A phenylalanine on one of the target's helices offered its ring to the binder, with a lysine and an arginine along the same helix and more positive charge on the nearby strands. The target was a HicA family toxin from a type II toxin-antitoxin system of Anaerolineae, and the binder was an 80-residue helical minibinder. All structures and binding effects described here came from computation, and none should be taken as an experimental result.

Target sequence: MVSKAEKRLELLEQMRKSKSNWKKEDIERLYREFGFIMRHGSNHDIVLHPEFPMLRATLARHKALPKGYVQFAVKLIDRLLELQKGSIDE

Starting binder: QDYFDEAFNYFEKYSDLLEEKSKRSKEEIDRALDFMTDRFAAVMEVIEEYEENEDNNEKKVEKAIADFKKILEDVLKEYQ

Co-folded model of the target and the binder:
């Protein structure tokens, strides 16, 4: 059985390789797996990381999201991993 | 032209600079980050419409991105 940590890394890699045909639910799950919190705004959802406040994103309220949301999610999570690696190694 | 990448780069740049350089309280910085995120969502909607619409309006997108950048610059200036 693949561990929880291995499953979230596999999802991230799948989205890195292909930005199309992802549901909002998939992107939400990716964010939650990496520790992001989601809040409902007036016209969109706000995604933020409690440890790194500058790591923020938005999600539209559609069930199918344009590729830009997947592109940004991958970029933001890659940035999170870099910050976490730097923190741990010190 | 990847307008998503343009907006991403501005948002990341100014969010990082705000967190790194601001002398304001954590609560004030969080509110500013929330405001910038709302403006980011607005520009993302314009880019989405452009990417999905057969009657593309490139000038509208370019203006929205420029306005977004200006807002980010103004927030950073106010919070330094």
């Amino acid at each position: 059985m693949v561990s929880k940590a291995e499953k979230r890394l596999e999802l991230l890699e799948q989205m890195r390789k292909s930005k199309s045909n992802w549901k909002k639910e998939d992107i939400e799950r990716l964010y939650r797996e990496f520790g992001f919190i989601m809040r409902h705004g007036s016209n969109h959802d706000i995604v933020l990381h409690p440890e790194f406040p500058m790591l923020r994103a938005t999600l539209a309220r559609h069930k199918a999201l344009p590729k830009g949301y997947v592109q940004f999610a991958v970029k933001l999570i890659d940035r999170l991993l870099e910050l976490q690696k730097g923190s741990i190694d010190e | 032209q990847d307008y998503f990448d343009e907006a991403f780069n501005y948002f990341e740049k100014y969010s990082d600079l705000l967190e790194e350089k601001s002398k304001r309280s954590k609560e004030e910085i969080d509110r500013a980050l929330d405001f910038m995120t709302d403006r980011f969502a607005a520009v993302m909607e314009v880019i989405e419409e452009y990417e999905e619409n057969e009657d593309n309006n490139e000038k509208k997108v370019e203006k929205a991105i420029a306005d977004f950048k200006k807002i980010l610059e103004d927030v950073l200036k106010e919070y330094q």

At the start, binder Phe8, Phe11 and Phe40 gathered around that ring, target Phe72. Binder Glu12 and Asp16 formed salt bridges with target Lys75 and Arg79, while binder Asp30 and Asp34 paired with target Arg56. Each step made replacements in the running best, initially this design, and was judged against it.

The first step, M44Y+E48H, was predicted to bind far worse. Binder Met44 had rested against target Tyr69, and the bulkier tyrosine also reached Gly68 and Phe72, while binder Phe8 lost touch with target Gly68 and Gln71. At binder position 48, histidine kept the contact with target Pro66 but gave up Tyr69. Crowding by the new tyrosine was a plausible cause, though the replacements were not tested separately.

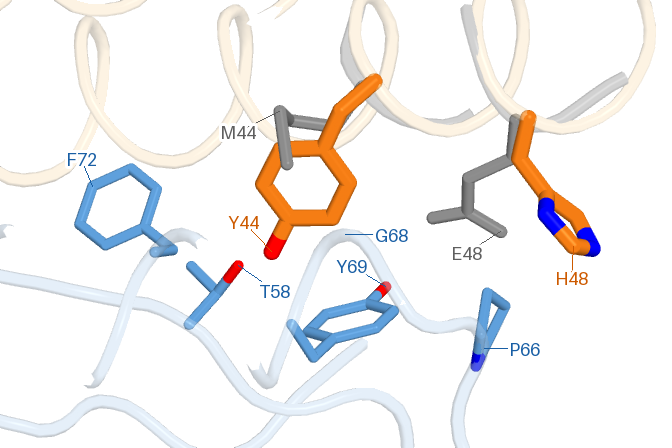
M44Y+E48H near target Pro66, Gly68, Tyr69 and Phe72, with the old binder overlaid on the new pose, old side chains gray, new ones orange and target residues blue. Here and below, any dashes link polar atoms that lie close in one sampled model; the discussion ignores those that don't recur across predictions.

D16T+D38E was expected to neither help nor hurt. Threonine at binder position 16 gave up the salt bridge to target Arg79, and the longer glutamate at 38 preserved the hydrogen bond to target His44. The bridge appeared dispensable, and the starting design stayed in place.

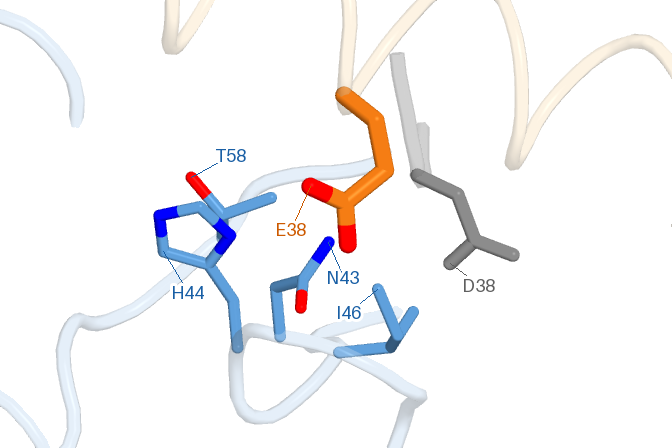
D38E beside target Asn43, His44, Ile46 and Thr58.

E19Q+L33I was computed to be unfavorable. Binder Glu19 and Leu33 had both leaned on target Pro53, and neither successor did. The glutamine kept only target Met54, and the isoleucine lay against Met54 and Arg56. Isoleucine branches closer to the backbone than leucine, which may have kept it from covering the proline.

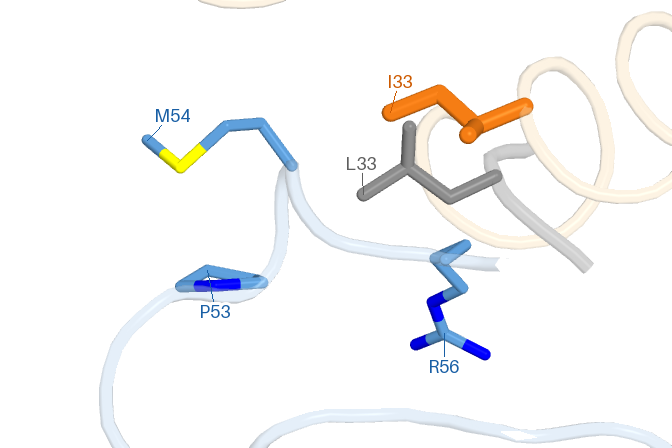
L33I with target Pro53, Met54 and Arg56.

At the same positions, E19M+L33Y was also expected to reduce affinity. The binder's methionine only grazed target Met54, its tyrosine retained only Arg56, and the pose moved. Target Pro53 again lost both partners, suggesting that hydrophobic bulk needed the right shape to be useful here.

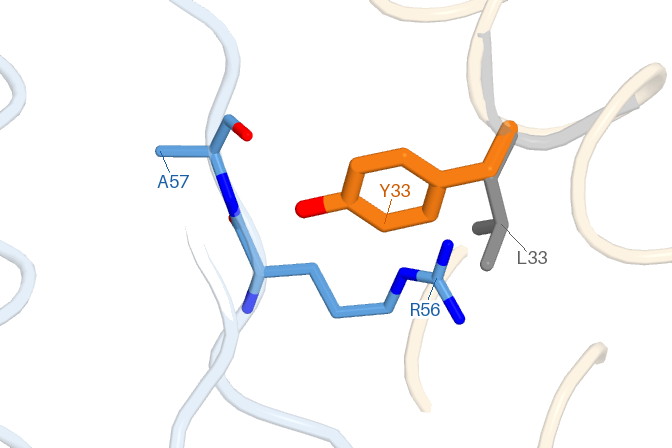
L33Y near target Arg56 and Ala57, with the old binder overlaid on the new pose.

S15N+A41G was predicted to bind better and became the running best. Binder Ser15 had hardly reached target Met54, whereas asparagine lay against it and hydrogen-bonded to its backbone. Losing the methyl at binder position 41 removed packing against target His44 and Thr58, but the glycine backbone made a hydrogen bond to His44. Binder Glu45 also gained a bond to that histidine as Asp38 lost one. A closer fit to the loop may have contributed, but the credit could not be divided.

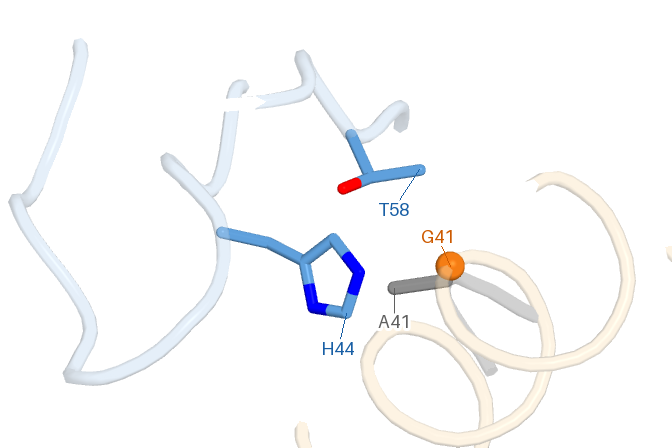
A41G next to target His44 and Thr58.

Next came F4W+E19V, which was expected to enhance affinity and was carried forward. Binder Phe4 had covered target Gly68, where the lack of a side chain leaves room for a flat ring, and the larger tryptophan extended to Pro66. Valine at binder position 19 kept target Pro53 and Met54 without placing a charge against them. Both plausibly suited these nonpolar surfaces. Elsewhere, binder Asp38 gained hydrogen bonds to target Asn43 and His44, while binder Gly41 and Glu48 lost theirs.

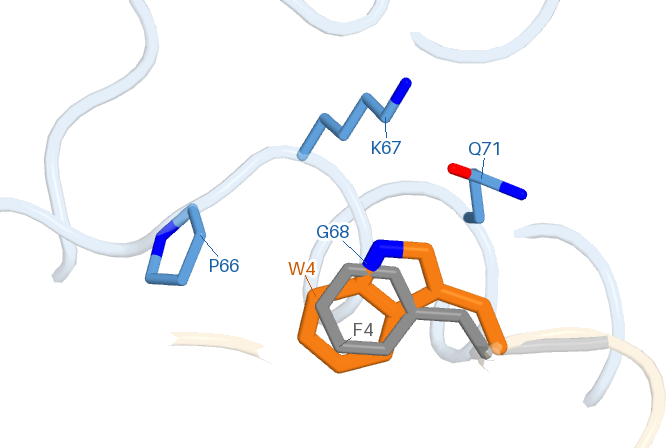
F4W with target Pro66, Lys67, Gly68 and Gln71.

For F8Y+R39I, the computed effect was unfavorable. Binder Phe8 had nestled among target Gly68, Gln71, Phe72 and Lys75. Tyrosine hydrogen-bonded to the Gly68 backbone but kept close packing only with Phe72, and binder Glu12 lost its packing too. Binder position 39 had little target contact before or after, so the new hydroxyl seemed the likelier culprit.

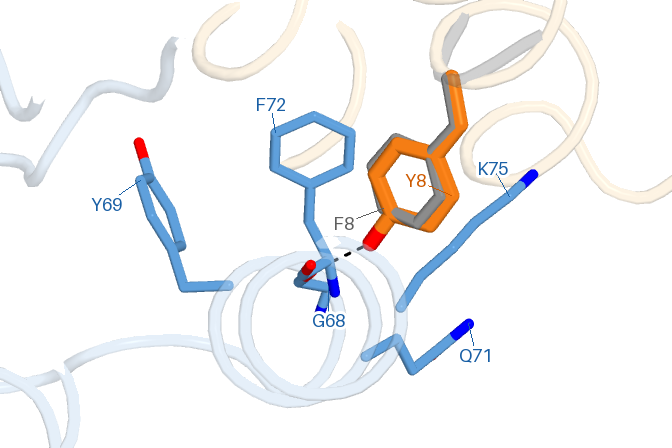
F8Y among target Gly68, Gln71, Phe72 and Lys75.

N15S+D38E left predicted binding about the same and was not kept. Restoring serine at binder position 15 removed the hydrogen bond to target Met54 but retained contact. Glutamate at 38 reached the backbone of target Ser42, Asn43 and His44. Either the effects offset each other or neither mattered much.

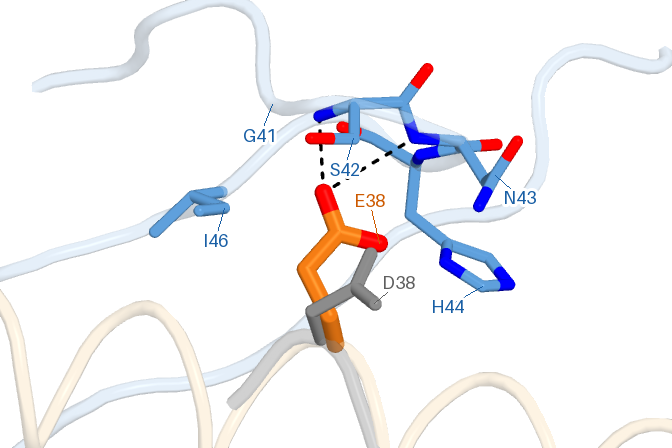
D38E along the target loop from Gly41 to His44, with Ile46 nearby.

With E12Q+E48G, expected affinity was again essentially unchanged. Glutamine at binder position 12 still lay against target Phe72 and Lys75, though without the salt bridge, and glycine at 48 nearly let go of target Pro66. Neither glutamate seemed essential, and the running best stood.

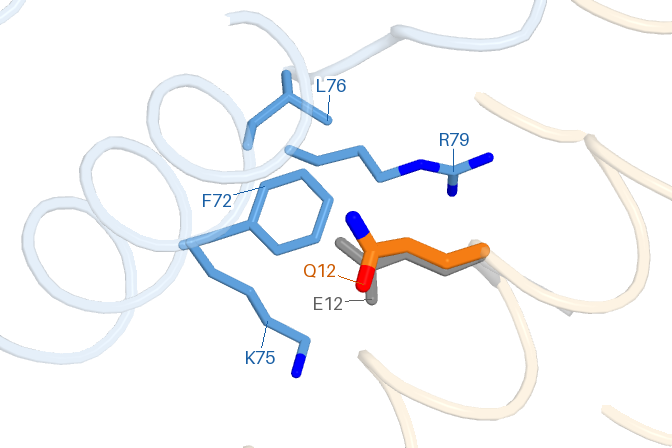
E12Q facing target Phe72, Lys75, Leu76 and Arg79.

E12D+G41R was computed to be neutral. The shorter aspartate at binder position 12 left target Phe72 but paired with both Lys75 and Arg79. Arginine at binder position 41 settled against target His44 and Thr58, which glycine had only brushed. The pair was not adopted, but it showed that position 41 could accept a long, flexible side chain.

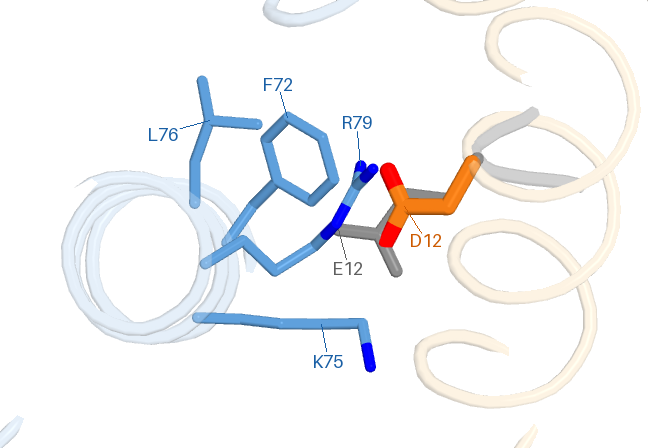
E12D near target Phe72, Lys75, Leu76 and Arg79.

T37Q+G41T was expected to hurt. Binder Thr37 had sat against target Ile46, Ala57 and Thr58. Glutamine traded that fit for contact with Arg56 and hydrogen bonds to it and to the Val47 and Ala57 backbone, while the new binder Thr41 bonded to target Thr58. Binder Glu12 also swung from target Phe72 and Lys75 to Arg79. Polar groups must shed water to pair, so the new bonds may not have repaid the lost packing.

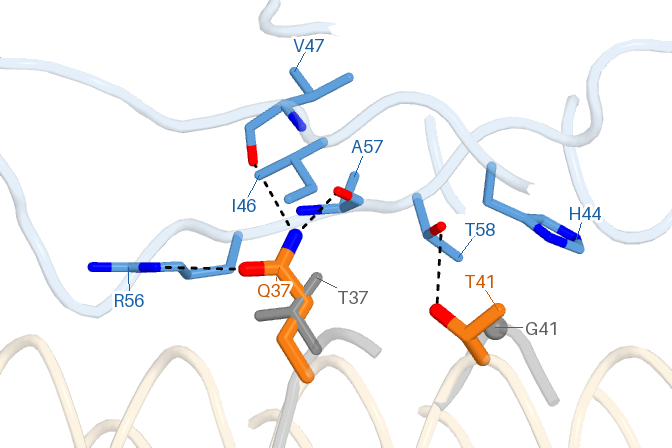
T37Q+G41T against target His44, Ile46, Val47, Arg56, Ala57 and Thr58.

F11R+E12K was predicted to bind much worse. Binder Phe11 had lain between target Arg56 and Phe72, and arginine exchanged that packing for hydrogen bonds to the Arg56 backbone and Thr58. Lysine at binder position 12 lost the bridge to target Lys75 and sat near the like-charged Arg79. Removing a central ring and adding positive charge to a positive site probably both carried a cost.

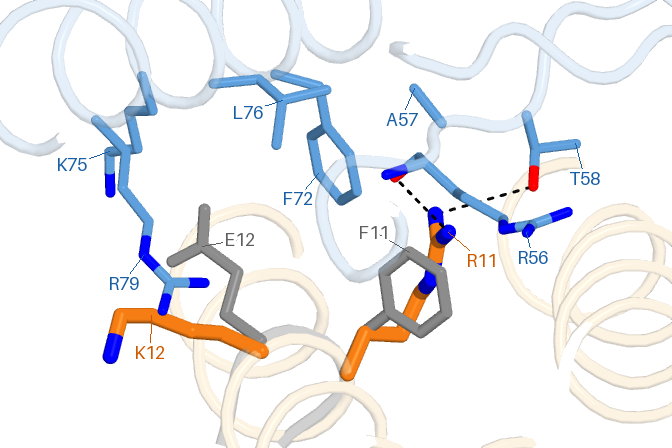
F11R+E12K with target Arg56, Thr58, Phe72, Lys75 and Arg79.

The pair L33V+A42L was expected to reduce affinity. The shorter valine at binder position 33 kept target Arg56 but lost Pro53, as isoleucine and tyrosine had. Leucine at 42 reached target His44, which alanine had scarcely met, while binder Asp38 lost its hydrogen bond there. The recurring loss of the proline pointed toward Leu33, although it was never replaced alone.

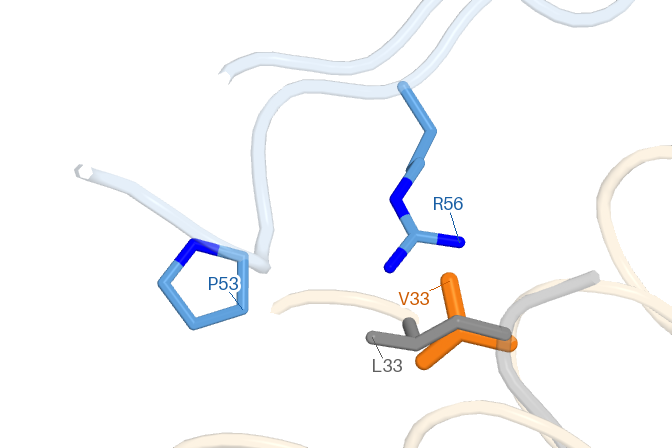
L33V beside target Pro53 and Arg56.

D30N+A42S made no appreciable difference to predicted binding. Binder Asp30 had formed salt bridges with target Arg39 and Arg56, and asparagine kept just a hydrogen bond to Arg56. Serine at binder position 42, like alanine, only skimmed target His44. Binder Asp34 may have supplied enough negative charge by itself.

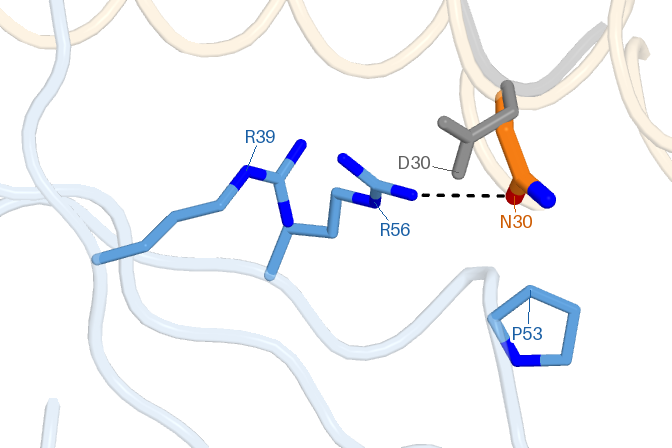
D30N near target Arg39, Pro53 and Arg56.

N9M+D34N was likewise computed to be neutral, and the running best remained. Binder position 9 went from a faint touch on target Lys75 to no lasting contact. Asparagine at 34 lost target Ile46 and replaced the bridges to Arg39 and Arg56 with a hydrogen bond to Arg56. The binder's two aspartates seemed able to cover for each other.

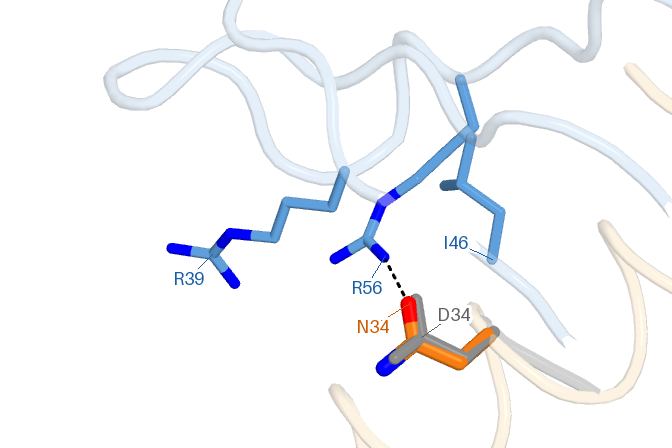
D34N with target Arg39, Ile46 and Arg56.

E45R+E48W was expected to help, and it became the running best. Binder position 45 moved its hydrogen bond from target His44 to His62. Binder Glu48 had been touching only target Pro66, whereas tryptophan spread across His62, Leu65, Pro66 and Tyr69. Since glycine had been tolerated here, the broad ring probably claimed an underused surface, though the arginine may have shared in the gain.

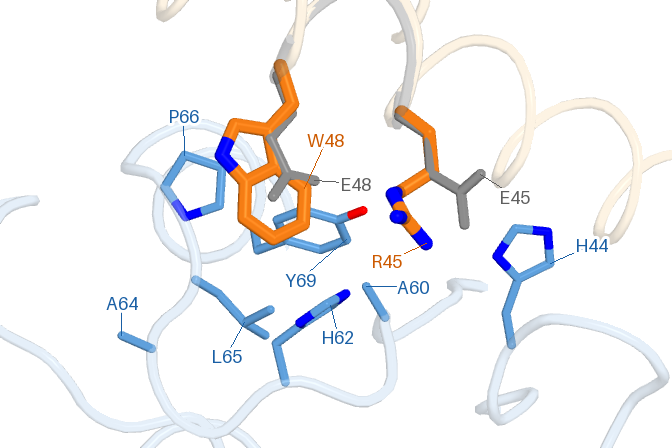
E45R+E48W near target His44, His62, Leu65, Pro66 and Tyr69.

E12Q+D30E was predicted to bind about equally well and was set aside. Glutamine at binder position 12 retained target Phe72 but lost Lys75. Glutamate at 30 kept the negative charge yet lost the bridges to target Arg39 and Arg56, perhaps because its extra length misplaced the carboxylate. Once more, salt bridges disappeared at little computed cost.

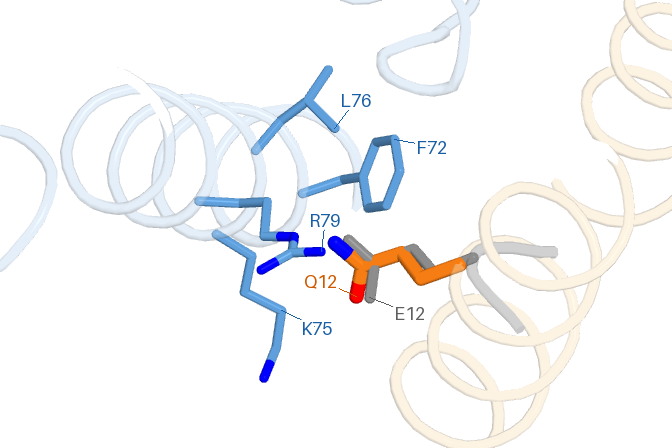
E12Q beside target Phe72, Lys75, Leu76 and Arg79.

The best design overall combined F4W+S15N+E19V+A41G+E45R+E48W. It was predicted to bind far better than the start, and its interface was modelled with confidence.

Final binder: QDYWDEAFNYFEKYNDLLVEKSKRSKEEIDRALDFMTDRFGAVMRVIWEYEENEDNNEKKVEKAIADFKKILEDVLKEYQ

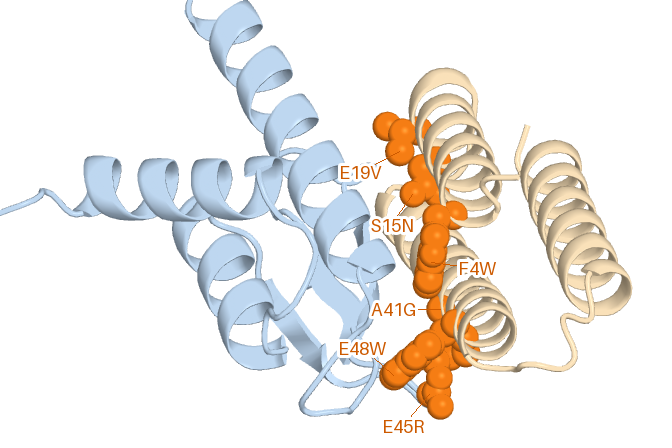
The final complex, with the target pale blue, the binder pale orange and side chains that differ from the start as orange spheres.

For this target, the predictions favored well-fitted nonpolar contact, with the caveat that replacements always came in pairs. The center was held by binder phenylalanines at 8, 11 and 40 around target Phe72, with a flexible methionine at 44 against target Tyr69. Tryptophans at binder positions 4 and 48 suited the surface around target Pro66, and binder Val19 and Leu33 covered target Pro53. Compact threonine fitted at binder position 37. Asparagine at 15, glycine at 41 and arginine at 45 accompanied predicted gains, although 15 and 41 tolerated alternatives.

Acidic side chains at binder positions 12, 16, 30 and 34 matched the target's lysine and arginines, but each could lose its charge with little predicted effect. The changes to avoid were those found in designs computed to be unfavorable: positive charge at binder positions 11 and 12, tyrosine at 8 or 44, any replacement of Leu33 that uncovered the target's proline, and hydrogen bonds bought at the expense of snug packing.